Client: Which surface of the target does this nanobody cover?

Consultant: It covers a set of strands and neighbouring loops, plus a short helical stretch, on the C2 tensin-type domain of human cyclin-G-associated kinase. All structures and outcomes here are computed, not measured.

Client: The target sequence is: SKPILVRAVVMTPVPLFSKQRSGCRPFCEVYVGDERVASTSQEYDKMRDFKIEDGKAVIPLGVTVQGDVLIVIYHARSTLGGRLQAKMASMKMFQIQFHTGFVPRNATTVKFAKYDLDACDIQEKYPDLFQVNLEVEVE

The starting nanobody is: DVQLVESGGGLVQPGGSLRLSCAASGRTSSTLMMGWFRQAPGKEREFIGAIRLLSGSTYYALSEKGRFTISRDNSKNTLYLQMNSLRPEDTAVYYCAAYERGRGLSRSKAYWGQGTLVTVSS

Folding the sequences together gives this model.
């Protein structure tokens, strides 16, 4: 199989994981085999907060993968446990798996419909038309 | 482990049709996708298309759009490839593959059949 550059994870519409169910602050981890090859986790305030009005939530990436790929998507929450320290907690939203050998050579996206996602609360947390698109470049 | 056995290959005239089958057996409950590939002599293995087992969504390589159709019979655990309007350049060994879910962060696995030969010639 050929290596694939993953340019972004695009969630449409925006998942509602914030306390007010108004949006999410997403980040992800990318694994090839057993190895984590990328993470977009940052300080809480540096990760983008998406509202449902934004239409979609986008996690930019720039990671080249080959073979067995796992992407785990999280929602970040701020936990202010006290004065001088802001802490971040996370909730797993879902994960997706694919093998680069199943991606056509001319693909620019890899689409996952709602029920292709590996999530515990698929009916409760995600609207019926929810989808995830990986923007890709097959190398 | 999953075992995949392709069948239905053979000699067919240009313009003809052929339906390939892939019987899956063994531990199949974790399978996320099944797909078809082919390899002509002296060439690299080429992706044809696949189906996601949970959603039923199908995906095809652009070069095969409109001529090939992937379908599945869940009751028989069998994947099909319907090939129409066959051309001599479709001559190849056709392989079935299955991609299984990993557990947690563990690796997913891909399994392959032994292949079935399709020859398109007058």
């Amino acid at each position: 199989s050929k290596p694939i550059l993953v340019r972004a994870v695009v969630m449409t519409p925006v998942p509602l994981f914030s306390k007010q169910r108004s949006g999410c602050r997403p980040f992800c981890e990318v694994y090839v085999g057993d190895e984590r090859v990328a993470s977009t986790s940052q300080e809480y305030d540096k990760m983008r907060d998406f509202k449902i009005e934004d239409g979609k939530a986008v996690i930019p990436l720039g990671v080249t993968v080959q073979g067995d790929v796992l992407i785990v998507i999280y929602h970040a929450r701020s936990t202010l446990g006290g004065r001088l320290q802001a802490k971040m907690a996370s909730m797993k939203m879902f994960q997706i798996q694919f093998h680069t050998g199943f991606v056509p050579r001319n693909a620019t996206t890899v689409k996952f419909a709602k029920y292709d996602l590996d999530a515990c609360d698929i009916q409760e947390k995600y609207p019926d038309l929810f989808q995830v698109n990986l923007e890709v470049e097959v190398e | 482990d999953v075992q995949l056995v392709e069948s239905g290959g053979g000699l067919v005239q240009p313009g003809g049709s052929l339906r390939l089958s892939c019987a899956a057996s063994g531990r199949t409950s974790s399978t996320l996708m099944m797909g078809w590939f082919r390899q002509a002599p002296g060439k690299e293995r080429e992706f044809i298309g696949a189906i996601r087992l949970l959603s039923g969504s199908t995906y095809y390589a652009l070069s095969e759009k409109g001529r090939f159709t992937i379908s599945r019979d869940n009751s028989k655990n069998t994947l099909y490839l319907q090939m129409n309007s066959l051309r001599p350049e479709d001559t190849a060994v056709y392989y079935c593959a299955a991609y299984e879910r990993g557990r947690g962060l563990s690796r997913s696995k891909a399994y392959w059949g032994q292949g079935t030969l399709v020859t398109v010639s007058s």

Numbering runs sequentially along each chain, with no antibody scheme. The binder's G35, in CDR1, only grazes target F102. Summarise the binding consequence of G35W.

Consultant: Reduced binding is predicted, so the start remains the baseline. No reliable pose emerges; there may be too little room for tryptophan beside F102.

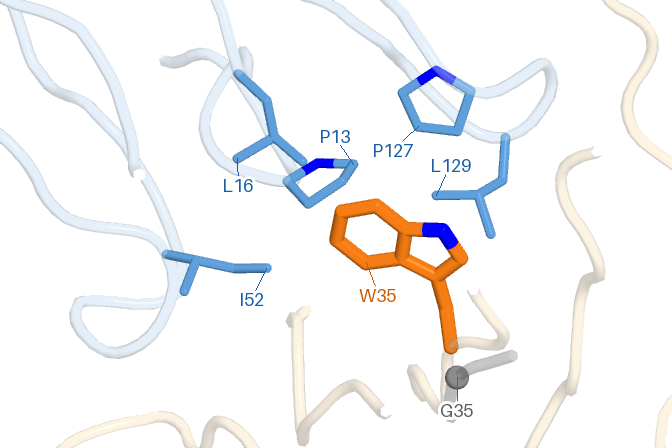
G35W with the old binder laid onto the new pose, showing the old side chain in gray, the new in orange, and target P13, L16, I52, P127 and L129 in blue. In every panel, a dashed line is a polar contact in that particular model; a bond that most other predictions lack is treated as absent in the text.

Client: The binder's R52, in CDR2, rests against target F112 and D116, forms a salt bridge with D116 and hydrogen-bonds to the K111 backbone. True or false: R52Q changes binding very little.

Consultant: Probably false; predicted binding appears to deteriorate, and the baseline stays. The pose is uncertain, but shorter, neutral glutamine cannot form that salt bridge.

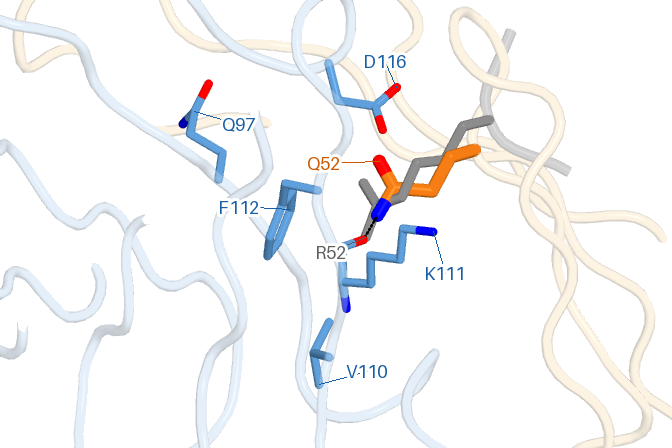
R52Q with target K111, F112 and D116.

Client: Would R52Y, replacing that same arginine, disrupt binding?

Consultant: Yes, modelled binding suffers, so R52 stays. There is no dependable pose to read, though losing the positive charge near target D116 could again be responsible.

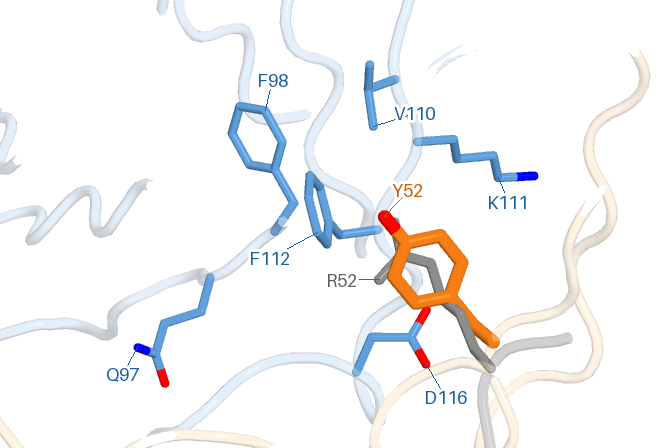
R52Y with target K111, F112 and D116.

Client: The binder's R107, in CDR3, lies against target G33. Say what R107S does to the interaction.

Consultant: It tightens the predicted interaction, and this design becomes the baseline. S107 keeps the G33 contact and adds a hydrogen bond from its backbone to target D34. A smaller side chain may let CDR3 settle closer to this target loop.

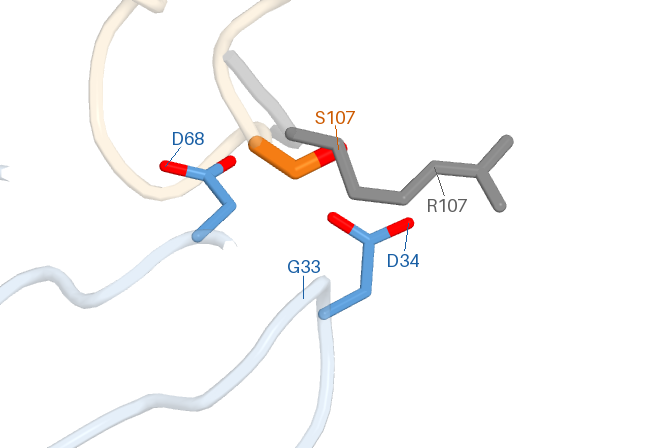
R107S with target G33, D34 and D68.

Client: Next door, the binder's S108 hydrogen-bonds to target Q97 and, through its backbone, to D68. How would S108L change engagement?

Consultant: It is expected to weaken engagement and is dropped. Leucine touches both residues but makes neither bond. The binder's Y99 also trades a hydrogen bond to D68 for one to the target's H99 backbone, while binder F37 and A97 lose contact with target G101 and F102, respectively. A branched hydrocarbon probably suits this polar spot poorly.

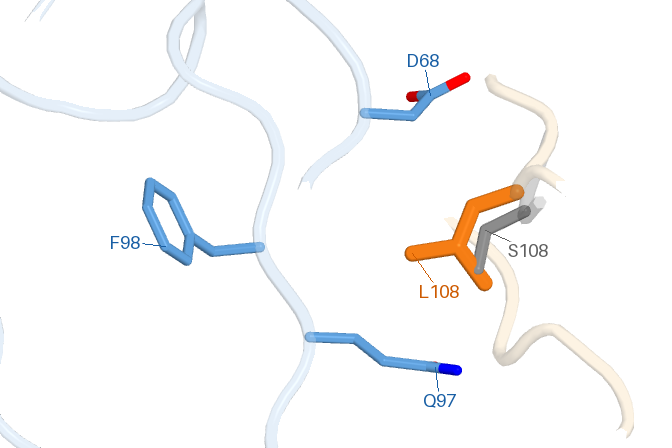
S108L with target D68, Q97 and F98.

Client: Back at the binder's G35, just brushing target F102, is binding diminished with G35R?

Consultant: Yes, greatly, in the prediction, so glycine stays. The binder finds no trustworthy placement. Arginine plausibly forces both bulk and charge into a tight, hydrophobic space.

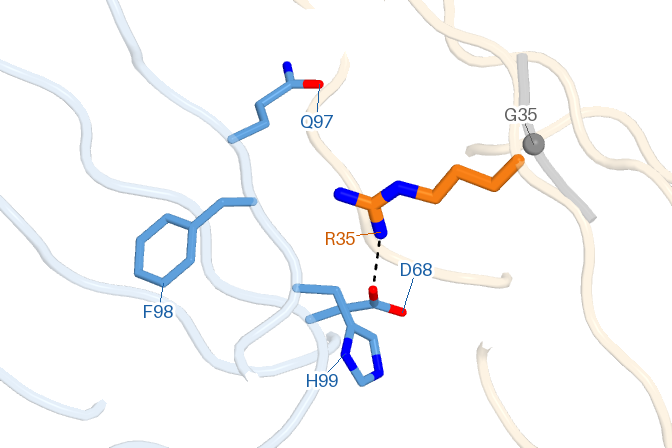
G35R with the old binder laid onto the new pose, showing target D68, Q97, F98 and H99.

Client: In the current baseline, the binder's R52 simply leans on target F112 and D116. Summarise the consequence of R52M.

Consultant: Reduced binding is computed, and the baseline holds. Methionine keeps both contacts. Elsewhere, binder S106 gains a backbone hydrogen bond to target D34 and binder S108 meets D68, but binder R101 loses its salt bridge to target D118. Packing alone seems insufficient near this acidic patch.

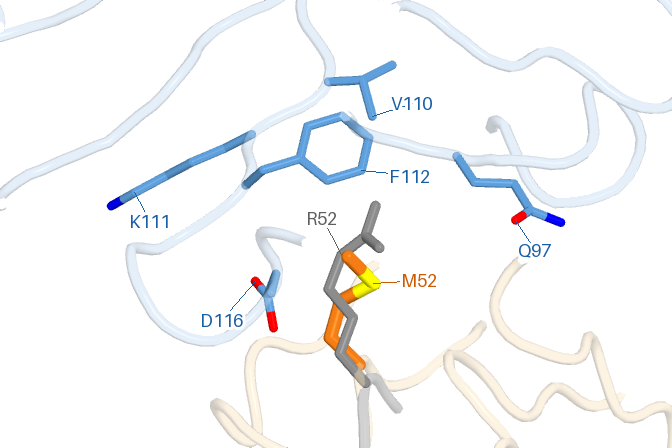
R52M with target K111, F112 and D116.

Client: True or false: R52I, at that same contact, changes binding very little.

Consultant: False; predicted binding deteriorates sharply, and arginine is retained. No convincing pose results. Isoleucine lacks the charge and reach, and branching close to the backbone may add a poor fit.

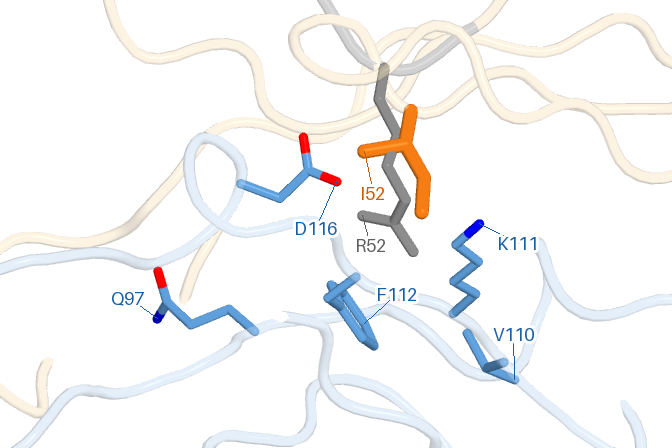
R52I with target K111, F112 and D116.

Client: The binder's M33, in CDR1, sits against target F102. Would M33T disrupt binding?

Consultant: No, it greatly enhances predicted binding and joins R107S in the baseline. Threonine still touches F102, while binder L62 leaves target N106 and binder G102 loses its backbone hydrogen bond to target Q97. These contacts do not explain the gain; perhaps a compact side chain fits better beside the ring.

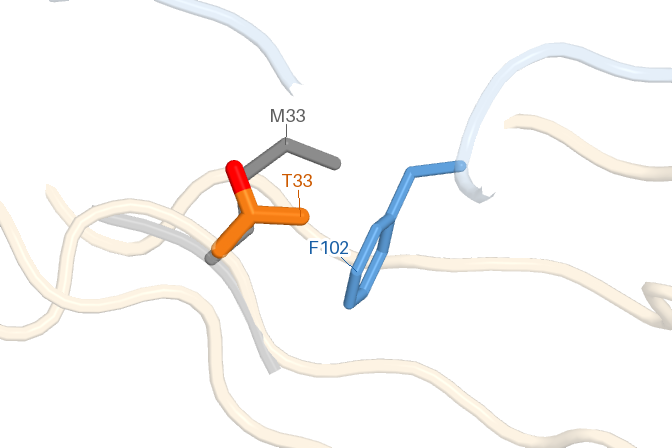
M33T with target F102.

Client: The binder's G35 still makes only glancing contact with target F102. Say what G35M does to the interaction.

Consultant: It loosens the modelled interaction severely and is not kept. The pose is unreliable, but even a flexible, uncharged side chain seems too large here.

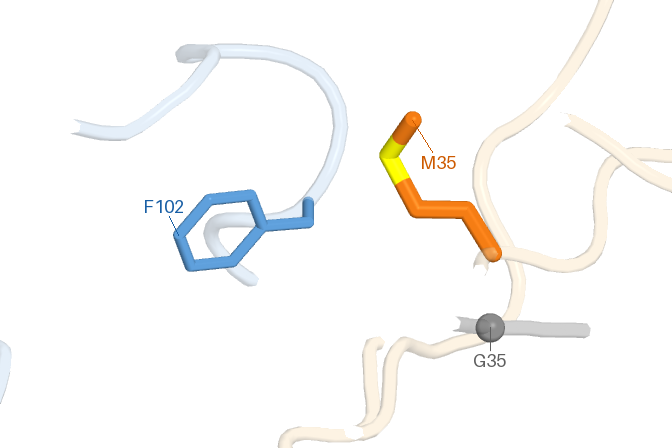
G35M with target F102.

Client: With T33 present, the binder's R52 touches target F112 and D116 and again hydrogen-bonds to the K111 backbone. How would R52Y change engagement on this baseline?

Consultant: It weakens predicted engagement, so R52 remains. Tyrosine preserves all three contacts, but others shift. Gains include a salt bridge from binder E44 to target R105. Losses include binder S55's backbone hydrogen bond to D116 and the contacts of binder F47 and A97 with target V103 and F102. The neutral ring may seat the binder less favorably.

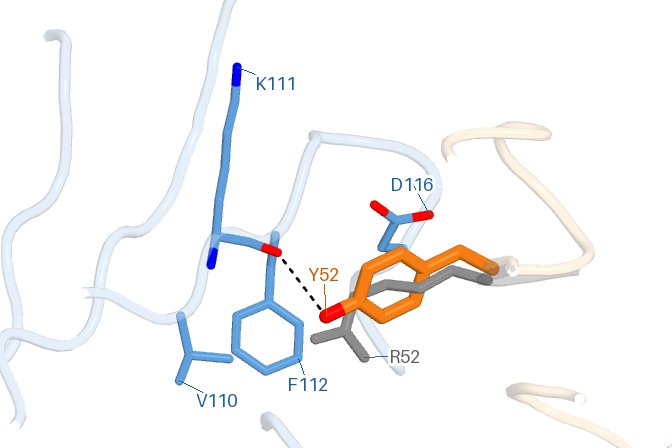
R52Y with target V110, K111, F112 and D116.

Client: The binder's S108 still hydrogen-bonds to target D68 and Q97. Is binding diminished with S108R?

Consultant: No, it is predicted to be about the same, and the baseline is unchanged. Arginine lies along target D68, L70 and Q97 and hydrogen-bonds to the G33 backbone, while binder Y99 and E100 gain hydrogen bonds to Q97. These may offset the loss of serine's bonds, suggesting that a long side chain is tolerated if flexible and polar.

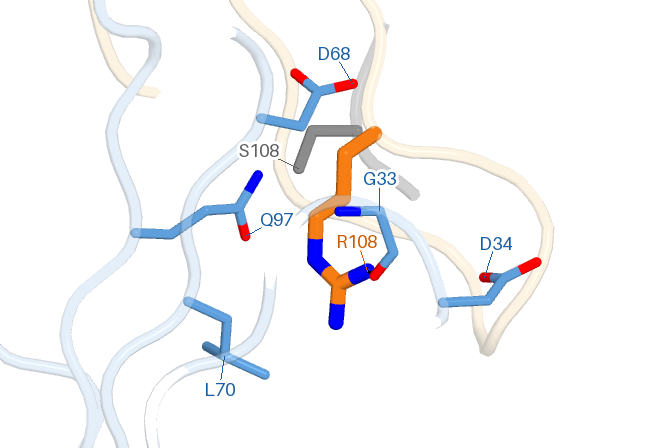
S108R with target G33, D68, L70 and Q97.

Client: The binder's S29, in CDR1, has no persistent contact with the target. Summarise the consequence of S29F.

Consultant: Reduced binding is expected, so serine stays. Phenylalanine makes no lasting contact either. Binder E44 and R45 pick up target R105, binder L62 regains target N106, and binder F47 loses target V103. The contacts give no clear explanation, though CDR1 might change shape.

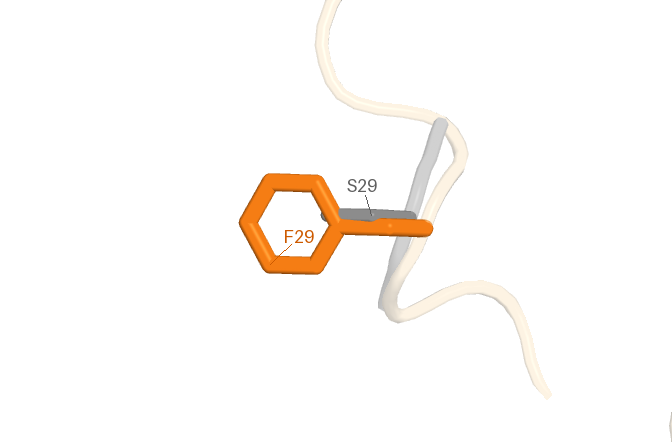
S29F, with no target residue near enough to draw.

Client: Consider the binder's R52 again, against target F112 and D116 and bonded to the K111 backbone. True or false: R52F changes binding very little.

Consultant: False; computed binding deteriorates, and the baseline stands. Phenylalanine keeps the packing but not the K111 bond. Despite a few gains elsewhere, hydrogen bonds from binder Y99 to the target's F98 backbone and from binder S108 to target D68 also disappear. A neutral side chain again seems a poor substitute beside D116.

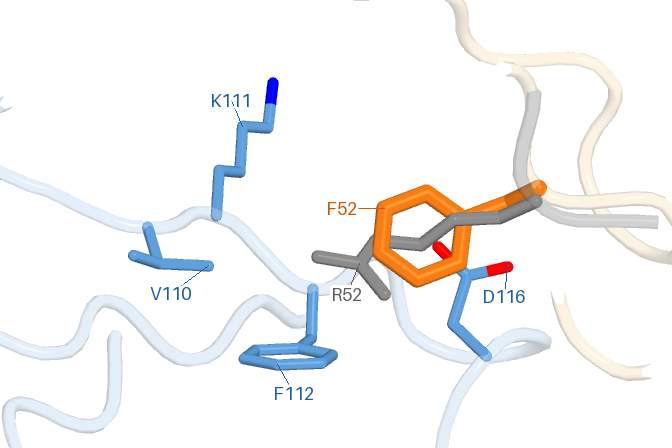
R52F with target K111, F112 and D116.

Client: Would S108G, replacing the binder serine that bonds to target D68 and Q97, disrupt binding?

Consultant: No, it slightly enhances predicted binding and is carried forward. Glycine hardly reaches either residue, but the backbones of binder G102 and S106 now hydrogen-bond to Q97, and binder L105 meets target L70. Glycine's flexibility may let the rest of CDR3 lie more snugly.

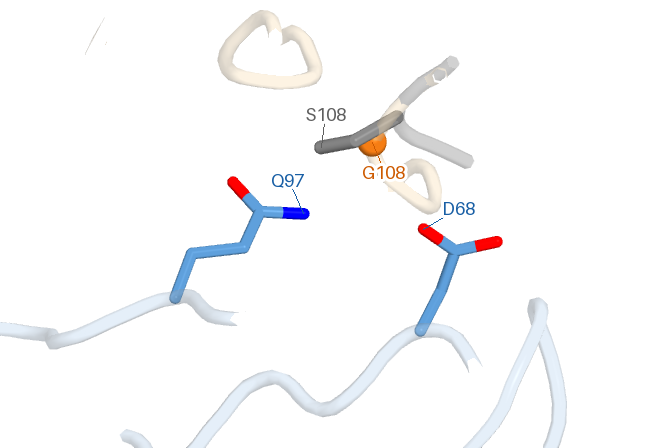
S108G with target D68 and Q97.

Client: Which design is best overall?

Consultant: The one combining M33T, R107S and S108G. It is predicted to bind far better than the start, with a confidently modelled interface. Its sequence is: DVQLVESGGGLVQPGGSLRLSCAASGRTSSTLTMGWFRQAPGKEREFIGAIRLLSGSTYYALSEKGRFTISRDNSKNTLYLQMNSLRPEDTAVYYCAAYERGRGLSSGKAYWGQGTLVTVSS

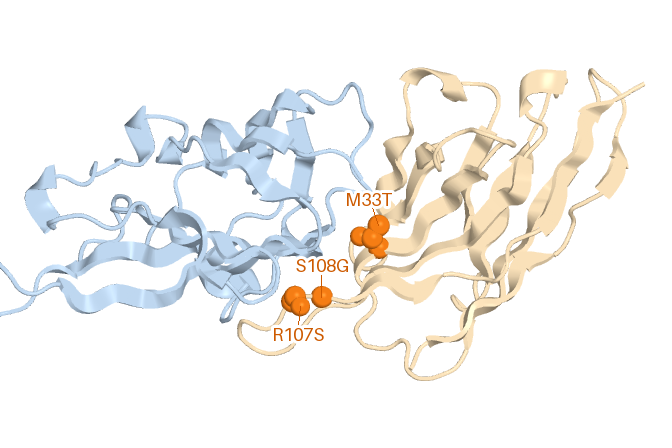
The whole final complex, with the target pale blue, the binder pale orange and the side chains that differ from the start as orange spheres.

Client: What does this target want from a binder?

Consultant: The predictions favor a close fit around target F102, supplied by binder T33, F37, F47, A97 and Y99. Compact threonine does much better than methionine at binder position 33, and glycine beats tryptophan, arginine and methionine at 35, so avoid bulk there.

Beside target K111, F112 and D116, they favor the long, positively charged arginine at binder position 52. Aromatic and aliphatic replacements do worse, even when local contacts survive, and glutamine probably does too.

In CDR3, they favor serine at 107, next to target G33 and D34, and narrowly prefer glycine at 108, where serine and arginine are tolerated but leucine is best avoided. Binder Y99 also spans target D68 and Q97 to H99, binder R101 pairs with target D118, and binder L105 rests on target Y31 and L70, although no replacement tests these three. Away from the contacts, the predictions still favor serine over phenylalanine at binder position 29, so a residue that misses the target is not necessarily free to change.